A binder for this site on a DUF4065 domain-containing protein from Chloroflexota has to cover aromatic and aliphatic side chains while accommodating the charged groups among them. Much of that surface lies on loops, which also expose polar backbone atoms.

Target sequence: MENKEVLLLVVASADDEGLTPLQLQKSLFLVGECSLPELPSDFYTFVPYNYGPFNPVIYGDAESLAEEGLLEYINVPGQKWSKYAATTAGLARAGEITDSISNECSKYIKDVVDWVLSLTFSELLRAIYTKYPKFRSNSVFQG

Starting three-helix minibinder: MSFSEILKILKQDIEIAKKDFEYALKTGDAQAFRTVIGQLYDMELVFSDFKNADWTEKERKEFDKLEKRQSKLLDKVREEYKKLKQ

The predicted pose of the binder on its target:
Amino acid sequence: MENKEVLLLVVASADDEGLTPLQLQKSLFLVGECSLPELPSDFYTFVPYNYGPFNPVIYGDAESLAEEGLLEYINVPGQKWSKYAATTAGLARAGEITDSISNECSKYIKDVVDWVLSLTFSELLRAIYTKYPKFRSNSVFQG
Amino acid sequence: MSFSEILKILKQDIEIAKKDFEYALKTGDAQAFRTVIGQLYDMELVFSDFKNADWTEKERKEFDKLEKRQSKLLDKVREEYKKLKQ
């Protein structure tokens, strides 16, 4: 898989709920922390930032997928950020990607996204900081 | 962590975002803009998470002031990013 294919598969795994920008970043981080053989050798590199592991290339790749008609933005009332969701074409492409990888890989990616979606913002950051303390740089969240 | 420490961190984060925005403007680097936008989106979640905490009236006023500063900065960064992408 290429980076944008993993990104699309991660977003598609959120179904209709979609992913916030932070949930997208942290899901891709967690996927990259497992030794999945289907991941590209040049998978996203994360650095410690104000709110955990972060890579701005992810947002550029998400914009590219939206321009291709594979992702769309969902407005969230009262917030300036939007969620990312797969379009009908994006879901079809994600199905093709899923068919090209092992069931173990696709299941793990789905399990990561489901776990991320089950947590509040604060719970997710605390869980990441507990397991990956090197990414705690300057945080209002204590362990 | 005390309320004063939380407010100090948020204020520092806003100042970092301002400096990063100046860099993005100087360079015209789309990835630098995406970094600043990401910082400000994460701060919006922090402000949302703490909005109903049991703060004093004085602490609430300072919190709201910082939230408005973050919100205005985010608007300006997004506006300039749109110009870059045209």
């Amino acid at each position: 898989m290429e980076n944008k294919e993993v990104l699309l598969l991660v977003v598609a795994s959120a179904d209709d709920e979609g992913l916030t920008p932070l949930q997208l970043q942290k899901s891709l981080f967690l996927v990259g922390e497992c030794s999945l053989p289907e991941l590209p050798s040049d998978f996203y590199t994360f650095v410690p930032y104000n709110y955990g592991p972060f890579n701005p290339v992810i947002y550029g790749d998400a914009e590219s997928l939206a321009e291709e008609g594979l992702l769309e933005y969902i407005n969230v009332p009262g917030q300036k950020w939007s969620k990312y969701a797969a379009t009908t074409a994006g879901l079809a492409r994600a199905g093709e990607i899923t068919d090209s990888i092992s069931n173990e890989c696709s299941k793990y990616i789905k399990d990561v996204v489901d776990w991320v979606l089950s947590l509040t913002f604060s719970e997710l950051l605390r869980a990441i900081y507990t397991k990956y303390p090197k990414f705690r740089s300057n945080s209002v969240f204590q362990g | 962590m005390s309320f004063s420490e939380i407010l100090k961190i948020l204020k520092q984060d806003i100042e970092i975002a301002k400096k990063d925005f100046e860099y993005a403007l100087k360079t015209g680097d789309a990835q630098a803009f995406r970094t600043v936008i990401g910082q400000l989106y994460d701060m919006e979640l922090v402000f949302s998470d703490f909005k109903n905490a049991d703060w004093t009236e004085k602490e609430r006023k300072e919190f709201d002031k910082l939230e408005k500063r973050q919100s205005k900065l985010l608007d300006k960064v997004r506006e300039e990013y749109k110009k870059l992408k045209q």

All structures and binding outcomes here come from computation, with no experimental measurement behind them. Each round mutates the working design, the best so far, and is compared with it.

## Round 1: L74Y

Binder Leu74, on helix 3, rests against target Lys80. With L74Y, predicted affinity decreases sharply. No reliable bound arrangement emerges, perhaps because a rigid ring fits poorly beside the lysine. Leucine stays.

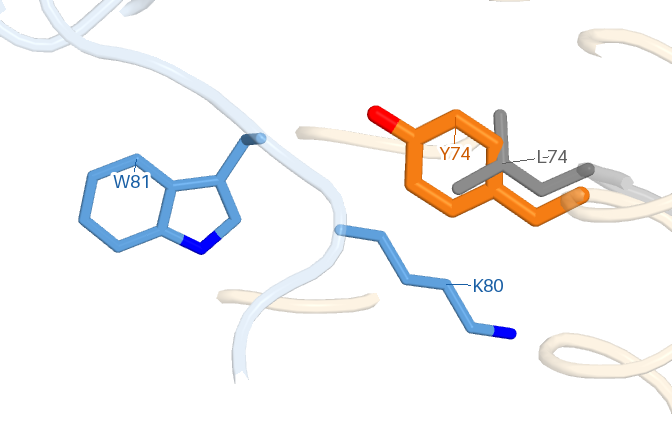
L74Y near target Lys80 and Trp81, with the old side chain gray, the new one orange and target residues blue. In every panel, a dashed line is a polar contact in that particular model; the discussion ignores those that don't recur across predictions.

## Round 2: D75E

D75E lengthens the neighboring binder Asp75, which forms a salt bridge with target Lys80. The variant is a much poorer predicted binder and is dropped. Its position on the target is uncertain. Since the charge is unchanged, the carboxylate's placement probably matters.

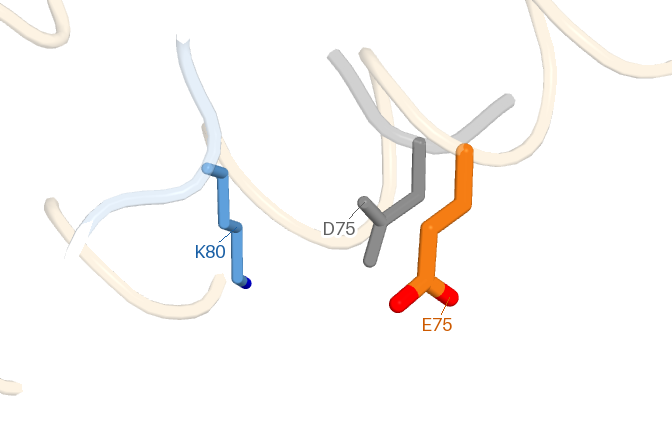
D75E beside target Lys80.

## Round 3: Y41W

On helix 2, binder Tyr41 lies against target Pro21 and Trp81. Y41W is far superior by the score and enters the working design. Tryptophan keeps both contacts and adds target Tyr59, while binder Ser48 gains a hydrogen bond to target Gln79. The larger ring likely fills this aromatic-lined space more completely.

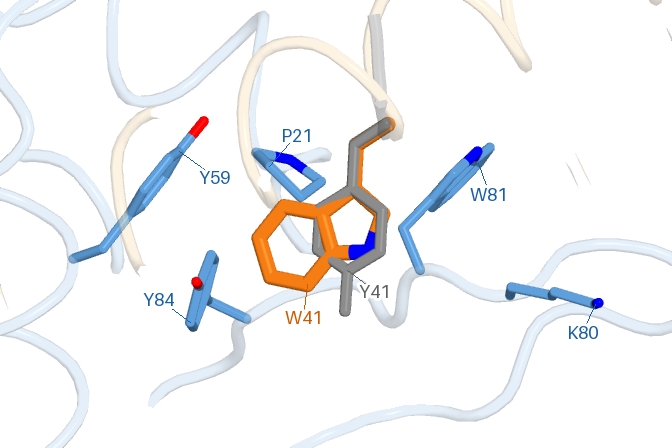
Y41W among target Pro21, Tyr59, Trp81 and Tyr84.

## Round 4: D42A

D42A trims binder Asp42, a helix 2 residue touching target Tyr51. Predicted affinity decreases steeply, so aspartate remains. The variant has no dependable docked model. Aspartate's shape or polarity may matter, though its original contact does not explain so large a loss.

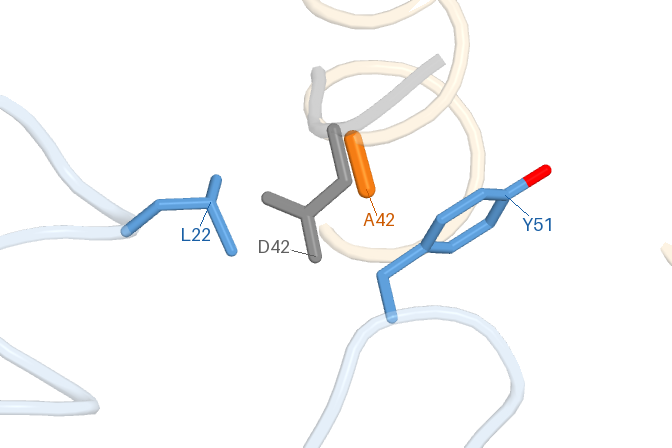
D42A near target Leu22 and Tyr51.

## Round 5: T35V

Binder Thr35 on helix 2 meets target Tyr49 and Phe54, and T35V exchanges its hydroxyl for a methyl. The result is markedly inferior by the score and is discarded. Valine keeps Tyr49 but trades Phe54 for target Pro56. Binder Asp20 loses its hydrogen bond to Tyr49, and binder Ile6 and Gln31 lose contact with target Val140 and Pro56, respectively. These scattered changes suggest that the whole binder shifts.

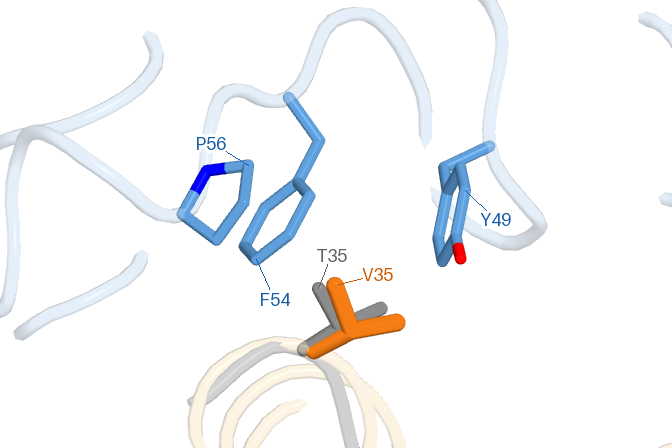
T35V with target Tyr49, Phe54 and Pro56.

## Round 6: E44A

E44A shortens binder Glu44, which reaches from helix 2 along target Gln79, Lys80 and Trp81 and hydrogen-bonds to the Lys80 backbone. This makes a far poorer predicted binder, and glutamate is retained. Alanine only grazes Gln79 and Trp81. Binder Ser71 also loses its backbone hydrogen bond to Lys80, while binder Ile6 and Asp49 part from target Val140 and Phe121. Glutamate appears to anchor the Lys80 loop.

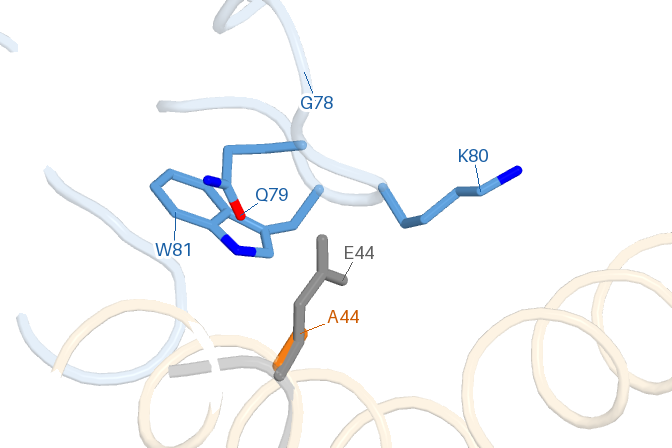
E44A against the target loop from Gly78 to Trp81.

## Round 7: R34K

Binder Arg34, on helix 2, covers target Tyr59 and Gly60 and forms a salt bridge with target Glu63. Under R34K, predicted affinity decreases greatly, and the mutation is set aside. No convincing complex is modelled. Lysine keeps the charge but may lack the flat surface that suits this patch.

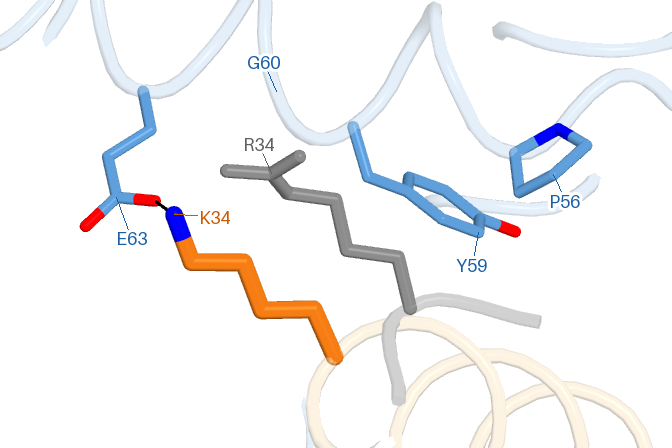
R34K near target Tyr59, Gly60 and Glu63.

## Round 8: L45M

L45M alters binder Leu45, which sits on helix 2 among target Leu22, Trp81 and Phe121. The variant is a better predicted binder and becomes the working design. Methionine holds all three contacts and reaches target Pro21 too. Its flexible, unbranched chain probably follows this hydrophobic pocket more closely.

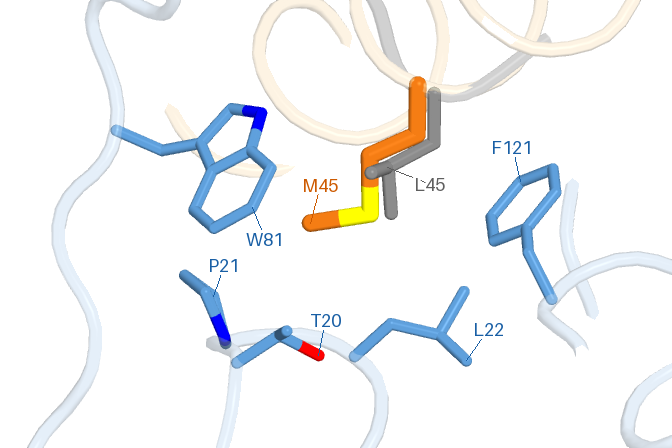
L45M among target Pro21, Leu22, Trp81 and Phe121.

## Round 9: G38I

Binder Gly38 on helix 2 just brushes target Phe54 and Tyr59. G38I proves far inferior by the score, so glycine stays. The variant cannot be placed with confidence. A branched side chain may crowd the rings where glycine lets the helix approach closely.

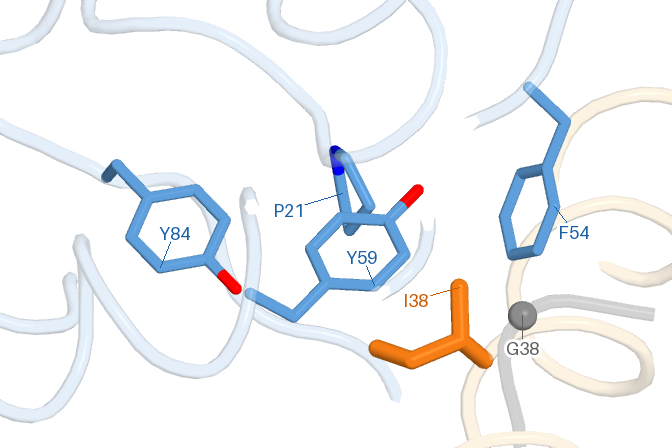
G38I near target Pro21, Phe54, Tyr59 and Tyr84.

## Round 10: D13H/A30L/M43I

Binder Asp13 on helix 1 hydrogen-bonds to target Tyr51. On helix 2, binder Met43 touches the same tyrosine, and Ala30 has no lasting target contact. With D13H/A30L/M43I, predicted affinity increases, and all three carry forward.

Histidine retains the hydrogen bond, packs against Tyr51 and target Asn50, and adds a hydrogen bond to the backbone of target Asn138. Binder Ile43 still meets Tyr51, while Leu30 finds no regular partner. The histidine's contacts offer a plausible explanation, but no mutation can be credited individually.

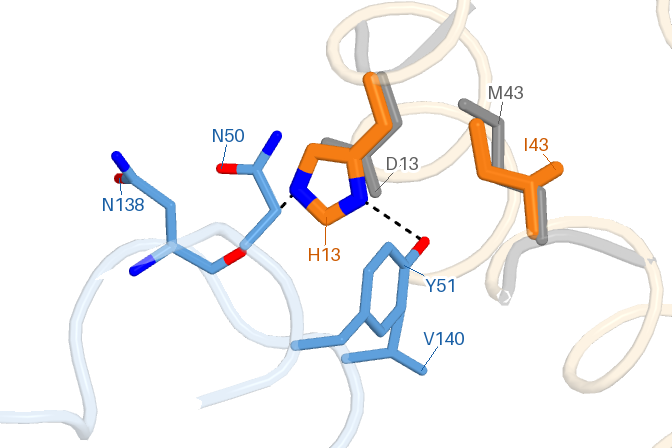
D13H and M43I around target Asn50, Tyr51, Asn138 and Val140.

## Round 11: S71L/R78K/K85N

S71L/R78K/K85N changes three helix 3 residues. Binder Ser71 hydrogen-bonds to target Lys80 through both side chain and backbone, Arg78 bonds to that lysine's backbone, and Lys85 forms salt bridges with target Glu63 and Glu67. The variant is about level by the score and is not adopted.

In the binder, Leu71 now simply packs against Lys80, Lys78 preserves the backbone bond, and Asn85 hydrogen-bonds to Glu63. Either the lost interactions contribute little or the changes offset one another.

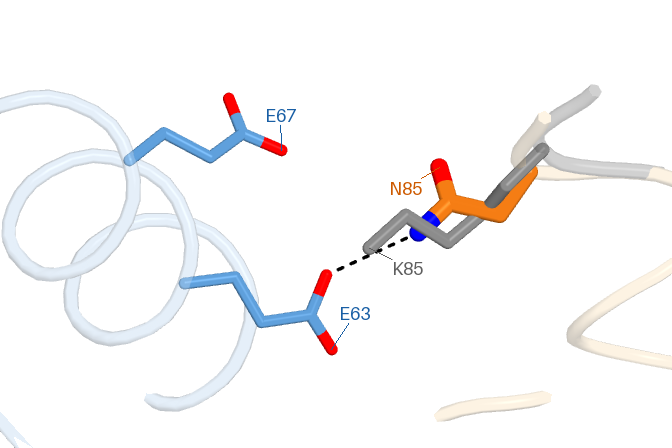
K85N near target Glu63 and Glu67.

## Round 12: R34Y

R34Y returns to binder Arg34, which lies over target Tyr59 and Gly60 and pairs with target Glu63. Predicted affinity is essentially unchanged, so arginine remains. Tyrosine keeps the packing, adds target Pro56 and hydrogen-bonds to Glu63, while binder Gln31 gains a hydrogen bond to the backbone of target Val57. Taken with R34K, this suggests that a flat group with a hydrogen-bond donor matters more than positive charge.

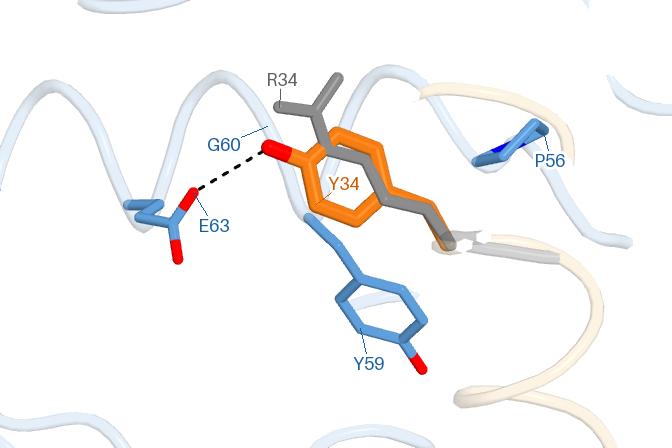
R34Y with target Pro56, Tyr59, Gly60 and Glu63.

## Round 13: K26R

Binder Lys26, on helix 1, makes no persistent contact with the target. K26R yields a comparable predicted binder and is not kept. Arginine is equally unengaged, as might be expected of a conservative swap away from the interface.

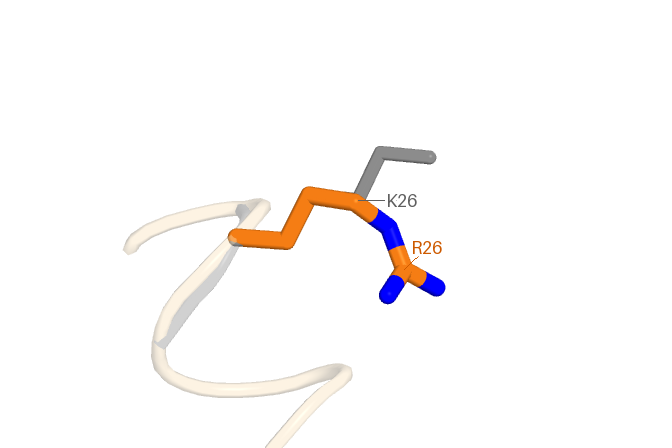
K26R, with no target residue close enough to draw.

## Round 14: Q31V

Early in helix 2, binder Gln31 leans on target Pro56 and Val57. Q31V is inferior by the score, leaving glutamine in place. Valine touches only Pro56, and binder Arg34 loses its salt bridge with target Glu63. The shorter side chain seems to support this end of the interface less well.

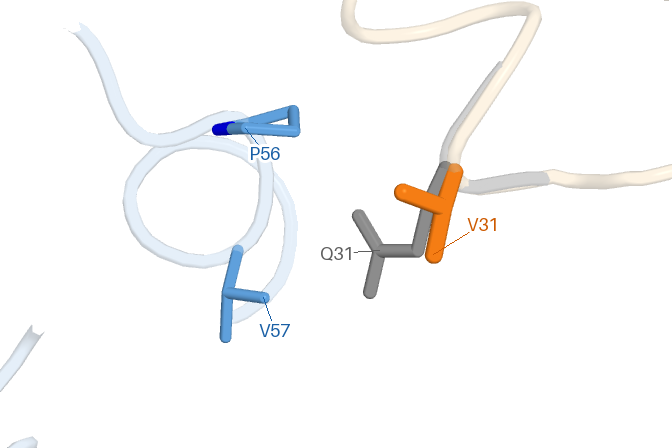
Q31V beside target Pro56 and Val57.

## Round 15: I16Y/D42Y/V46L

Binder Ile16 on helix 1 skims target Asn50. On helix 2, binder Asp42 contacts target Tyr51, and Val46 nestles among target Tyr51, Phe121, Val140 and Phe141. I16Y/D42Y/V46L gives a much poorer predicted binder, and none of the three is retained. No trustworthy binding mode is found. Three larger side chains may overfill the interface, though their separate effects are unknown.

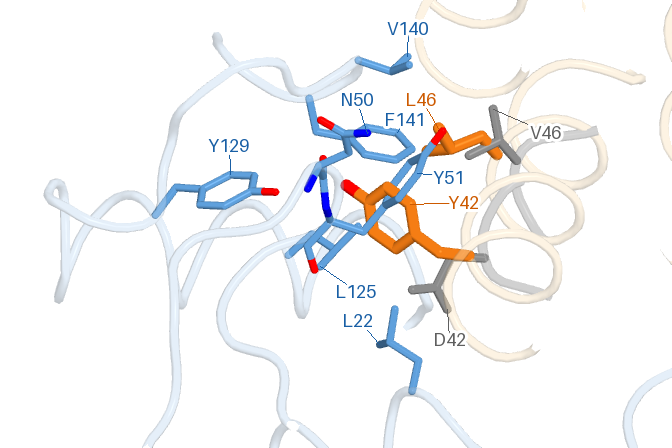
D42Y and V46L, laid onto the earlier design's pose, near target Leu22, Tyr51, Val140 and Phe141.

## Round 16: K85L

K85L removes the charge from binder Lys85, which pairs with target Glu63 and Glu67 at the end of helix 3. Predicted affinity holds roughly steady, and the working design stands. Leucine makes no sustained target contact. As with the variant carrying K85N, the salt bridges appear dispensable, perhaps because water competes for such terminal charges.

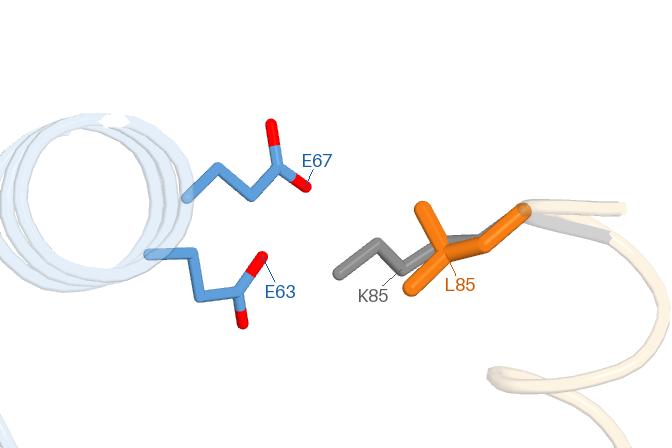
K85L near target Glu63 and Glu67.

## What this target wants

The best design carries D13H/A30L/Y41W/M43I/L45M. It is a far better predicted binder than the start, with a confidently modelled interface.

Final sequence: MSFSEILKILKQHIEIAKKDFEYALKTGDLQAFRTVIGQLWDIEMVFSDFKNADWTEKERKEFDKLEKRQSKLLDKVREEYKKLKQ

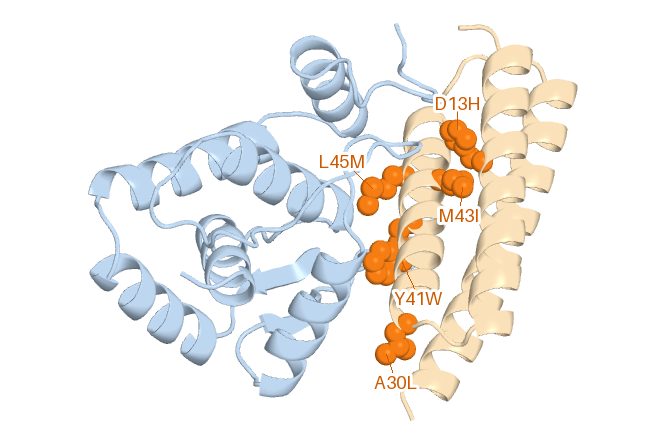
The final complex, with the target pale blue, the binder pale orange and side chains that differ from the start as orange spheres.

The predictions favor an interface centered on binder helix 2, with a large aromatic at position 41 against target Pro21, Tyr59 and Trp81, and a flexible hydrophobe at 45 reaching target Leu22 and Phe121. Nearby, they favor keeping binder Gln31, Thr35, Gly38 and Asp42. Position 34 takes arginine or tyrosine, both flat and able to bond to target Glu63.

Around target Lys80, the models prefer binder Glu44 for the backbone hydrogen bond, Leu74 for packing and Asp75 for the salt bridge. Binder His13 and Ile43 beside target Tyr51 are favored as a set with Leu30. Binder positions 26 and 85 appear tolerant.

The predictions argue against added bulk at binder positions 38 and 74, enlarging 16, 42 and 46 together, and trimming 42 or 44 to alanine. They also warn against assuming that similar residues are interchangeable: D75E, T35V and R34K each sharply decrease predicted affinity.